User: The target is an HD domain-containing protein from Solirubrobacterales, possibly just one domain of it: MKEELDTAAPLDGPLDGPVDAPLDGPLRSPEHMESDLRELTATVQNPHLRRLLGAVFGESTPTWASYREAPAAKRYHQAYRHGLLEHSLAVAQAVGAISATFPGIDRDVAVTGALLHDIGKLDTYDLRGGEISMSDQGRLHGEIALGYYRIRRTIERLGGFPSDLAQAVLHIILSHHGSLEHGSPVVPCTREATLVHMIDNLGGRLGSFDRLEKELPAGEHWSAYDKALGAGAYFPAPPGTERQAA

The starting design is a 67-residue minibinder: DEEPEITLRQAMLEVAILSVENQLEARDAKGDDDEERRRRLERRLRALRRELEAELAAQRAARRRRQ

The predicted pose of the binder on its target:
């Protein structure tokens, strides 16, 4: 039933309709999300991380062209055109907002790692014939290794990149699923990796609530049991109704 | 043009080595005494390290032929 695993609820079966169908698309327009991404990357001060972000997200790069268009999953959470951009941006914005709240977090590393954490999905999914499917590389190698490879190679091509900084960013990619059971070869061992993993996981769980709310029968407050949540979800005001005053 | 560019195979080997190293570390922390599993993981780690060294050597040899 649920065979495609990411940090969110599993999906099954083919997608309905075109990749860019309005009801299954991002909350923000792709132009708005691009503007937000440019604003966010402009806040990164470390010059080596700025070079890395430029190499990945520069307007003329093939990587940006793919990143902008890619889905974040085969099914469910952000399984639509621009889904990778939407997901990665949401995690990075949340990480950036939270970084000042807790001591000892390198905001530049955390934001950079958040923007890059799912980059392996560029090599994991194909959008062909209006359908999202897994590539052979994705099935054989997995998203984590493909993302590690992509960024590891980009860092080598840049040259002059501090090794400790490379390790910090690559560790975020390697650890962002949180455990061996979820497909990460290492658990998060830095503050920045812990933050990215936990925010990514939080986003996935909140996305399950969005899905369950859409599936909720009229007049019901409890969803069916959801494997990803380990429980049914409660909705005090069903969709399309206003909450009653106490 | 001075250094060989990392290959996908090298990256896959690096990730696999890291995974096996962490499985061995987690096993020790839990006090797991399954010696057959430990030996299998250690054999795999040695094999992966040999493959990585062979891959790096092949990359150097390929670069020299192109020059």
């Amino acid at each position: 039933m649920k065979e495609e695993l990411d940090t969110a609820a599993p999906l099954d079966g083919p997608l309905d309709g075109p990749v860019d169908a309005p009801l299954d698309g991002p909350l923000r327009s792709p132009e708005h999300m691009e503007s937000d991404l440019r604003e966010l990357t402009a806040t990164v001060q470390n010059p080596h991380l700025r070079r890395l972000l430029g190499a990945v997200f520069g307007e003329s790069t093939p990587t940006w062209a793919s990143y902008r268009e890619a889905p974040a999953a085969k099914r469910y959470h952000q399984a639509y055109r621009h889904g990778l951009l939407e997901h990665s941006l949401a995690v990075a914005q949340a990480v950036g907002a939270i970084s000042a709240t807790f001591p000892g977090i390198d905001r530049d590393v955390a934001v950079t790692g958040a923007l890059l954490h799912d980059i392996g999905k560029l090599d994991t999914y194909d959008l062909r014939g209006g359908e999202i499917s897994m590539s052979d590389q994705g099935r054989l190698h997995g998203e984590i290794a493909l993302g590690y490879y992509r960024i590891r190679r980009t860092i080598e091509r840049l040259g002059g990149f501090p090794s400790d900084l490379a390790q910090a960013v690559l560790h975020i990619i390697l650890s962002h699923h949180g455990s061996l059971e979820h497909g990460s070869p290492v658990v998060p061992c830095t503050r920045e990796a812990t933050l990215v993993h936990m925010i990514d996981n939080l986003g996935g769980r909140l996305g399950s609530f969005d899905r369950l709310e859409k599936e909720l029968p009229a007049g019901e407050h409890w969803s069916a049991y959801d494997k990803a949540l380990g429980a049914g979800a409660y909705f005090p005001a069903p969709p399309g109704t206003e909450r009653q005053a106490a | 043009d001075e250094e060989p560019e990392i290959t996908l195979r090298q990256a896959m080997l690096e990730v696999a080595i890291l995974s096996v190293e962490n499985q061995l570390e987690a096993r020790d922390a839990k006090g797991d005494d399954d010696e057959e599993r430990r030996r299998r993981l250690e054999r795999r780690l040695r094999a992966l390290r040999r493959e990585l060294e062979a891959e790096l050597a092949a990359q150097r040899a390929a670069r020299r032929r192109r020059q």

How does it sit?

Expert: Its opening loop and first helix lie along the target, whose residues here all have three-digit numbers. In the binder's loop, Glu5 forms a salt bridge with Arg157, while Ile6 packs against Arg152, Arg153 and Glu156. Along the helix, Leu8, Ala11, Met12 and Val15 cover the target's His141, Ala145, Tyr148 and Tyr149. Binder Glu14 bonds to Tyr148 and Arg152, and Ser19 and Asn22 meet Pro185. All structures and binding effects are computed, not measured, and may be mistaken.

User: Suppose p.Val15Leu+p.Gln23Trp were introduced into the binder. What would happen to its binding?

Expert: It would likely weaken sharply. Leu15 keeps the target's Ala145 and Tyr148 but trades Pro185 for Leu174. Trp23 rests on Leu180 and Glu181, where glutamine only grazed Leu180. The added contact doesn't explain the loss, though the extra bulk may fit poorly.

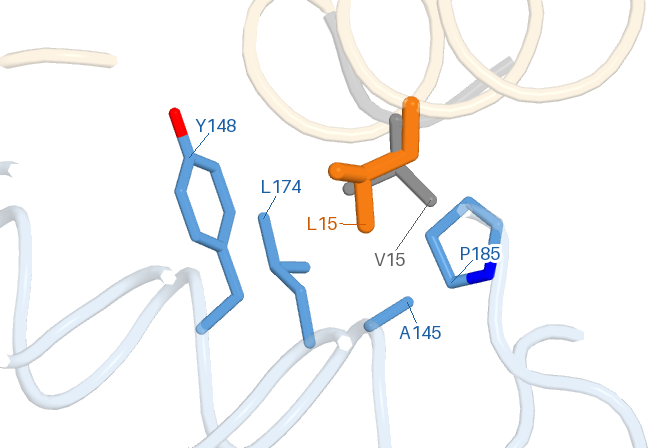
Binder p.Val15Leu beside target Ala145, Tyr148, Leu174 and Pro185, with the old side chain gray, the new one orange and the target blue. Each close-up shows one of several predicted models, with close polar atoms joined by dashes; some don't hold up in repeat predictions, and the text doesn't count them.

User: Determine whether binding rises after p.Glu5His+p.Ile6Ala+p.Leu8Asn.

Expert: No, predicted binding falls steeply, and the candidate has no reliable placement. Plausibly, histidine gives up the Arg157 salt bridge, alanine loses isoleucine's packing, and polar asparagine covers the target's Tyr149 poorly.

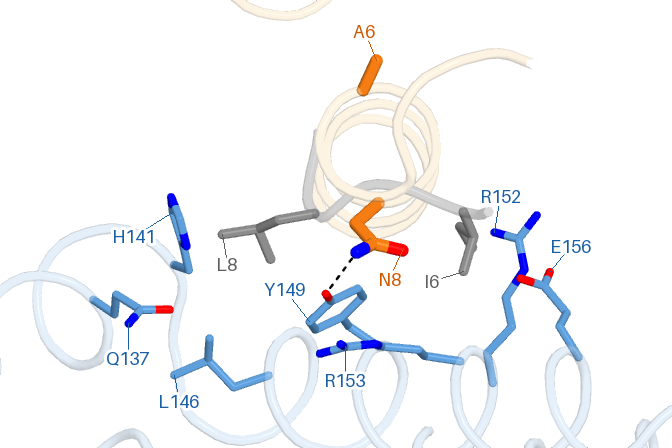
Binder p.Ile6Ala+p.Leu8Asn near target Tyr149, Arg152, Arg153 and Glu156.

User: Would the p.Glu5Asp+p.Thr7Gly+p.Val15Met+p.Gln23Glu variant outcompete the best design so far?

Expert: No, plausibly it would lose badly. Its position is uncertain, but methionine may crowd Val15's place against Ala145 and Tyr148, and the shorter aspartate may miss Arg157.

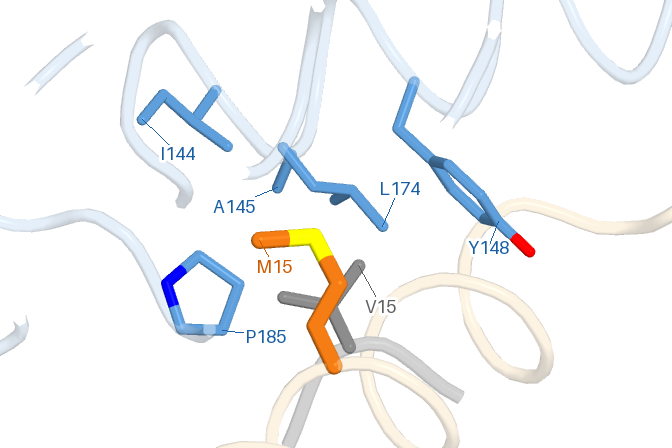
Binder p.Val15Met near target Ala145, Tyr148 and Pro185.

User: Say whether p.Ile6Lys+p.Thr7Val+p.Asn22Asp raises binding.

Expert: It doesn't; predicted binding drops greatly, with no settled pose. Lysine would bring positive charge beside the target's Arg152 and Arg153. Aspartate lacks the amide hydrogens that asparagine can offer Pro185's backbone.

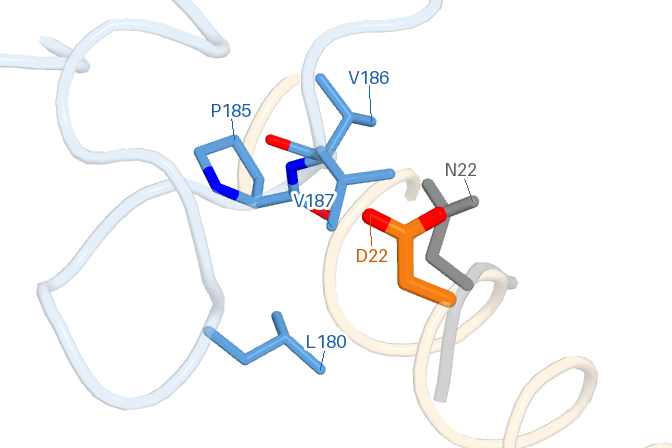
Binder p.Asn22Asp near target Leu180, Pro185 and Val186.

User: What's the verdict on p.Leu8Ile+p.Leu18Val+p.Ser19Gly?

Expert: Unfavourable, with weaker predicted binding. Ile8 keeps Tyr149 and adds His141, and Val18 settles on Val186. However, Gly19 hardly reaches Pro185, and binder Ile6 loses its backbone hydrogen bond to Glu156. Those losses may outweigh the gains, and glycine also tends to loosen helices.

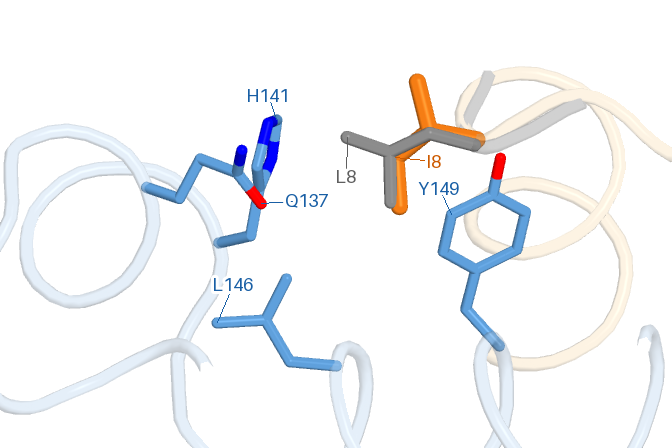
Binder p.Leu8Ile near target His141 and Tyr149.

User: Suppose p.Arg9Glu+p.Ser19Arg+p.Asn22Ser were introduced. What would happen?

Expert: Binding would likely improve, making this the best design so far. Arg19 retains Pro185 and reaches far enough to hydrogen-bond to Leu180's backbone. Ser22 keeps the bond to Pro185's backbone while packing on Leu180 instead of Val186. Position 9 has no lasting contact either way. A better grip around the target's Leu180 may explain the gain, though no single substitution can take credit.

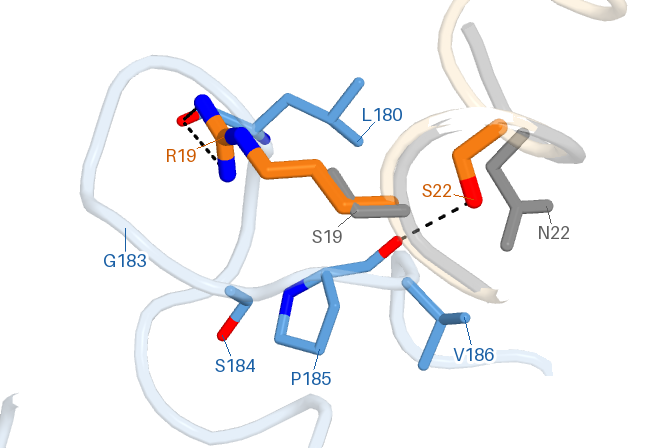
Binder p.Ser19Arg+p.Asn22Ser near target Leu180, Pro185 and Val186.

User: Determine whether binding rises after p.Glu5Thr+p.Ile6Arg+p.Leu8Lys+p.Val15Lys.

Expert: No, it is predicted to plunge, and no dependable pose emerges. Three hydrophobic side chains that pack on the target become positively charged. That probably makes them costly to bury, especially with Arg6 facing the target's arginines.

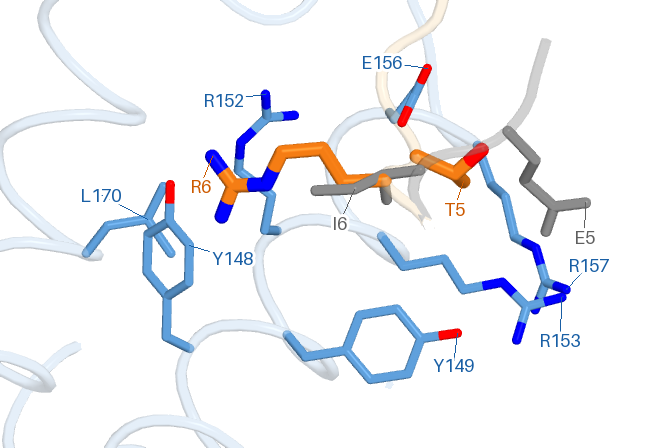
Binder p.Glu5Thr+p.Ile6Arg near target Arg152, Arg153, Glu156 and Arg157.

User: Would p.Glu14Trp+p.Arg19Pro+p.Ser22Phe+p.Gln23Ser outcompete the best design so far?

Expert: No, it would probably trail far behind, and its placement is unresolved. Tryptophan cannot reproduce Glu14's salt bridge to Arg152. Proline may kink the binder's helix, and phenylalanine cannot donate a side-chain hydrogen bond to Pro185.

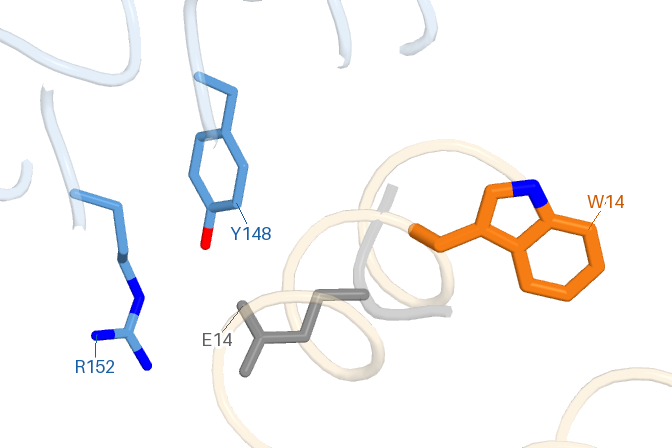
Binder p.Glu14Trp near target Tyr148 and Arg152.

User: Say whether p.Glu2Asn+p.Met12Val raises binding.

Expert: It does in the prediction, so both substitutions carry forward. Val12 keeps His141 but gives up methionine's contact with Ala145, while position 2 stays clear of the target. Binder Ile6 gains Tyr149 and Leu8 gains Leu146, suggesting that the smaller valine may let its neighbours settle closer.

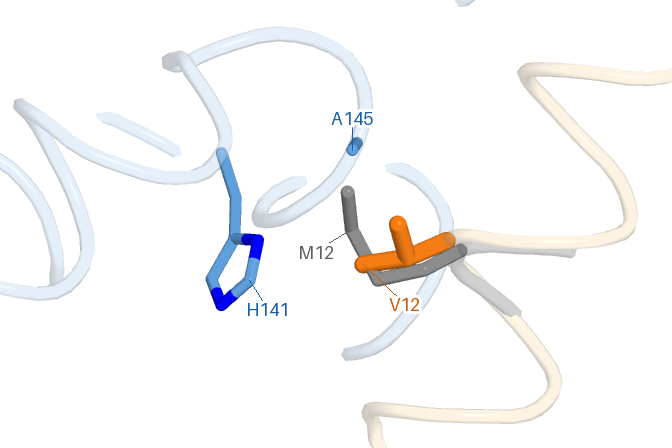
Binder p.Met12Val near target His141 and Ala145.

User: What's the verdict on p.Glu5Tyr+p.Leu8Pro+p.Glu14Gln+p.Arg19Val?

Expert: Very unfavourable, with far weaker predicted binding and no trustworthy pose. Proline would sacrifice Leu8's packing on Gln137, Leu146 and Tyr149. Glutamine removes the charge that pairs with Arg152, and valine has no side-chain donor for Leu180's backbone.

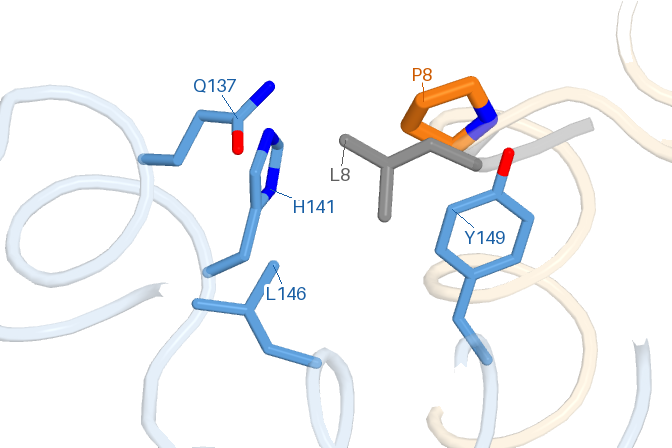
Binder p.Leu8Pro near target Gln137, Leu146 and Tyr149.

User: Suppose p.Glu5Leu+p.Arg27Met+p.Glu53Ala+p.Arg63Phe were introduced. What would happen?

Expert: Binding would likely strengthen, and this candidate becomes the best design so far. Leu5 gives up the salt bridge but packs on Arg153, Glu156 and Arg157, while binder Ile6 gains a backbone hydrogen bond to Arg153. Charged side chains have hydrocarbon stems, which may suit leucine. The other three positions make no steady target contact, although indirect contributions remain possible.

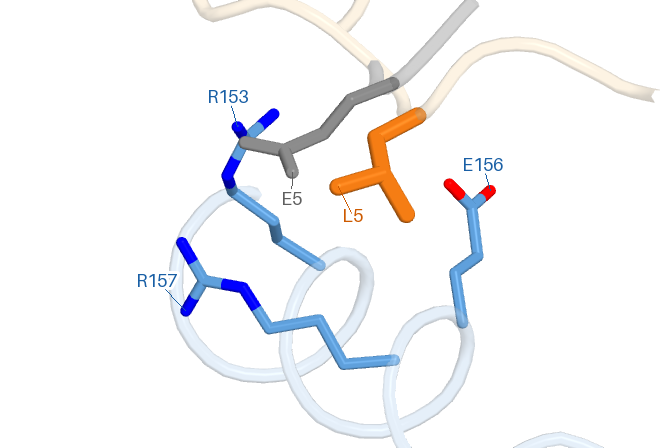
Binder p.Glu5Leu near target Arg153, Glu156 and Arg157.

User: Determine whether binding rises after p.Leu5Glu+p.Ile6Lys+p.Leu18Tyr+p.Arg19Tyr.

Expert: No, predicted binding falls heavily, leaving the pose in doubt. Glu5 was workable earlier, so suspicion falls more on lysine among the target's arginines, or on two bulky rings beside Pro185 and Val186.

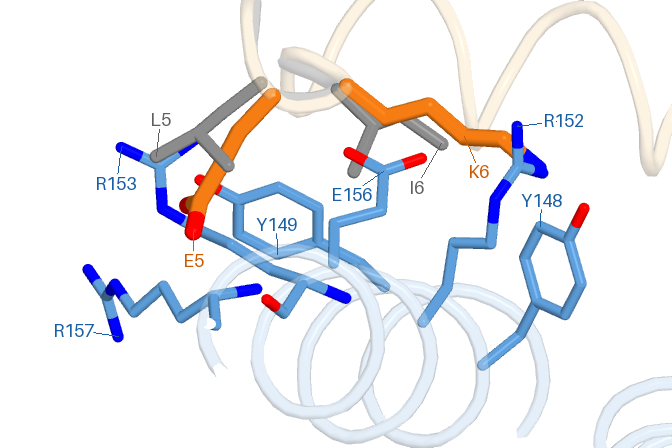
Binder p.Leu5Glu+p.Ile6Lys near target Arg152, Arg153, Glu156 and Arg157.

User: Would p.Leu8Tyr+p.Val15Asp outcompete the best design so far?

Expert: No, plausibly it would lose by a wide margin, with no convincing placement. Aspartate would bury a charge where Val15 meets Ala145, Tyr148 and Pro185, and tyrosine may be too large beside Tyr149.

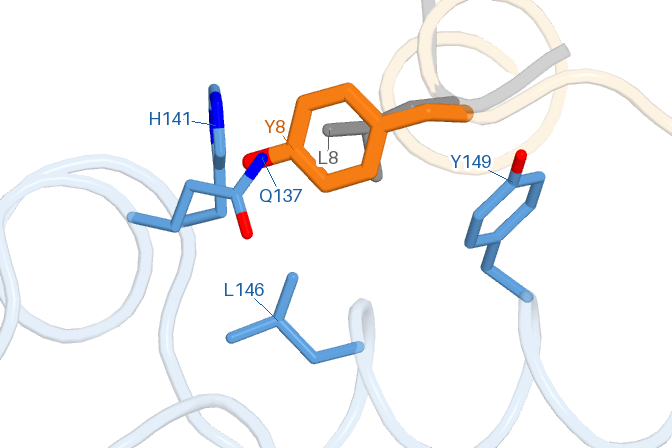
Binder p.Leu8Tyr near target His141, Leu146 and Tyr149.

User: Say whether p.Leu5Thr+p.Val12Phe+p.Glu14Tyr+p.Arg19Tyr raises binding.

Expert: It doesn't; it lowers predicted binding a great deal. Tyr14 lies against Tyr148 but loses glutamate's hydrogen bond and salt bridge. Thr5 only brushes leucine's three partners, and binder Ile6 loses its bond to Arg153. Phe12 keeps His141, and Tyr19 spreads over Leu180, Ser184 and Pro185, but that packing apparently cannot compensate.

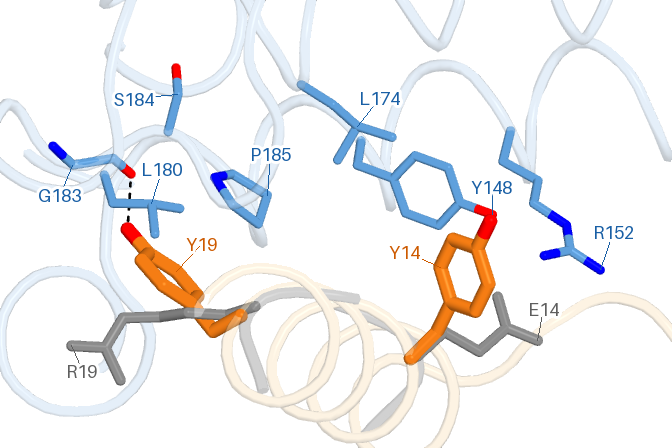
Binder p.Glu14Tyr+p.Arg19Tyr near target Tyr148, Arg152, Leu180 and Pro185.

User: What's the verdict on p.Gln10Met+p.Ala11Leu+p.Leu18Ile?

Expert: Unfavourable: predicted binding is much weaker, and the pose is unclear. Ala11 sits against the target's Tyr148 and Tyr149, where leucine may not fit. Gln10 only skims Arg152, and isoleucine keeps position 18 hydrophobic beside Val186, so those seem milder changes.

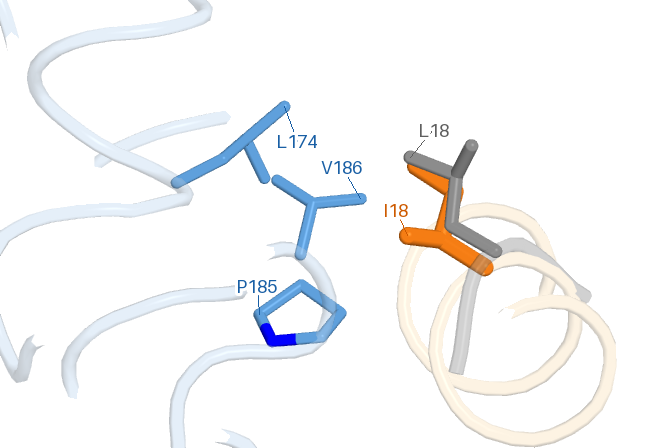
Binder p.Leu18Ile near target Leu174, Pro185 and Val186.

User: Suppose p.Ile6Ser+p.Leu8Asp+p.Ser22Asn were introduced. What would happen?

Expert: Binding would probably weaken severely, and no firm pose is found. Asn22 served in the starting design, so the likelier cause is replacing the two hydrophobic residues on the target's Tyr149 with small polar or charged ones.

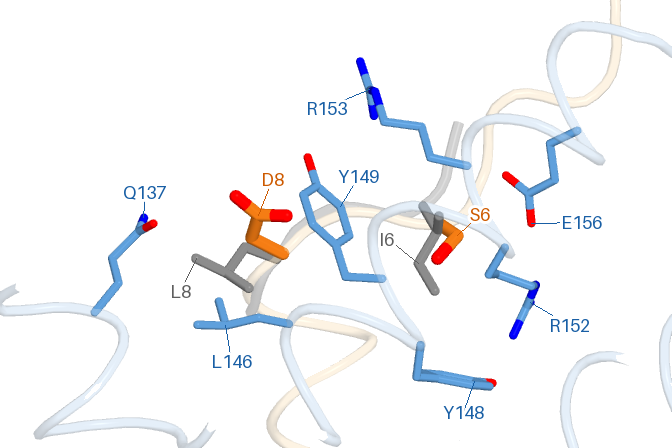
Binder p.Ile6Ser+p.Leu8Asp near target Tyr149, Arg152, Arg153 and Glu156.

User: Determine whether binding rises after p.Pro4Asn+p.Leu18Phe+p.Ser22Val.

Expert: No, the prediction is a large fall, without a credible placement. Valine lacks serine's hydroxyl for bonding to Pro185, and phenylalanine may crowd Val186. Pro4 hardly meets the target, but replacing it could slacken the binder's loop.

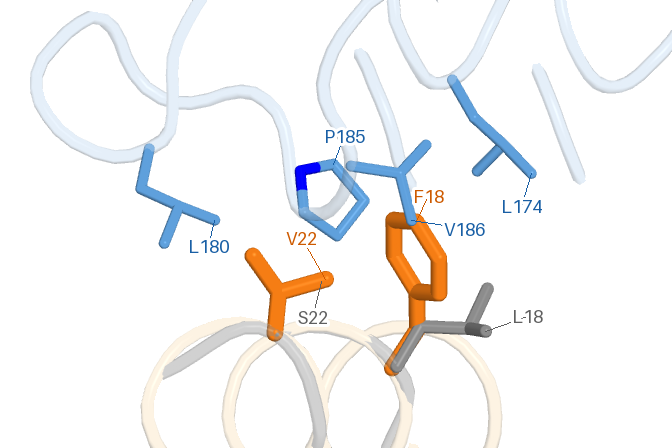
Binder p.Leu18Phe+p.Ser22Val near target Leu180, Pro185 and Val186.

User: Would p.Leu5Tyr+p.Ile6Leu+p.Ala11Met outcompete the best design so far?

Expert: No, it is expected to lose heavily, and where it sits is uncertain. Methionine again enlarges position 11 against the target's two tyrosines. Tyr5 and Leu6 also reshape the loop's packing on Arg153 and Glu156, so blame cannot be assigned.

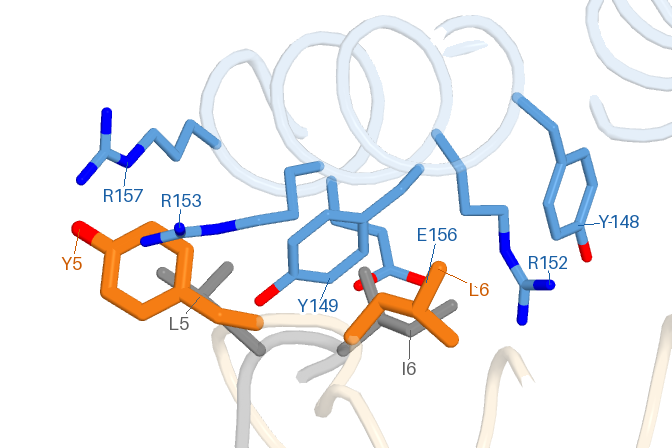
Binder p.Leu5Tyr+p.Ile6Leu near target Arg152, Arg153, Glu156 and Arg157.

User: Which design comes out best overall?

Expert: The one that combines p.Arg9Glu+p.Ser19Arg+p.Asn22Ser, p.Glu2Asn+p.Met12Val and p.Glu5Leu+p.Arg27Met+p.Glu53Ala+p.Arg63Phe. It is predicted to bind far better than the start, with a confidently modelled interface.

Its sequence is: DNEPLITLEQAVLEVAILRVESQLEAMDAKGDDDEERRRRLERRLRALRRELAAELAAQRAAFRRRQ

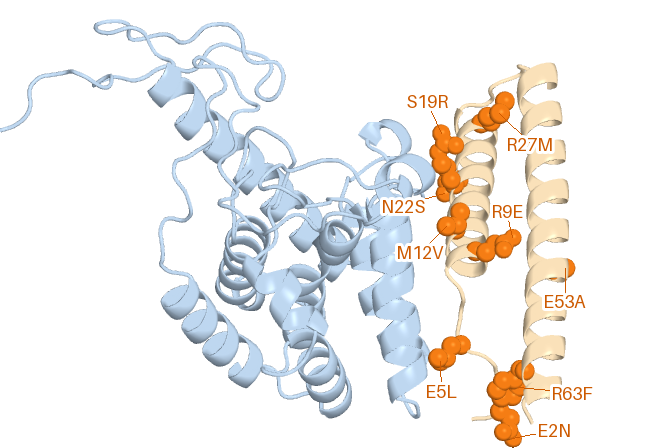
The final complex, with the target pale blue, the binder pale orange and side chains that differ from the start as orange spheres.

User: What does this target want from a binder?

Expert: The predictions favour a hydrophobic loop, with binder Leu5 and Ile6 lying on the stems of the target's Arg152, Arg153, Glu156 and Arg157, secured by Ile6's backbone hydrogen bonds. Along the helix, they favour modest nonpolar side chains: Leu8 on Tyr149, a small Ala11 against both tyrosines, Val12 on His141, Val15 among Ala145, Tyr148 and Pro185, and Leu18 on Val186.

Two polar anchors complete the fit: Glu14 bonds to Tyr148 and Arg152, and Ser22 to Pro185's backbone. Nearby, Gln23 rests on Leu180 and Arg19 on Pro185, though arginine's earlier hydrogen bond does not persist.

The predictions disfavour polar or charged residues at binder positions 6, 8 and 15, extra bulk at 11 and 15, proline or glycine in the contacting helix, and loss of either anchor. Because every candidate combines substitutions, these preferences are inferred from groups of changes.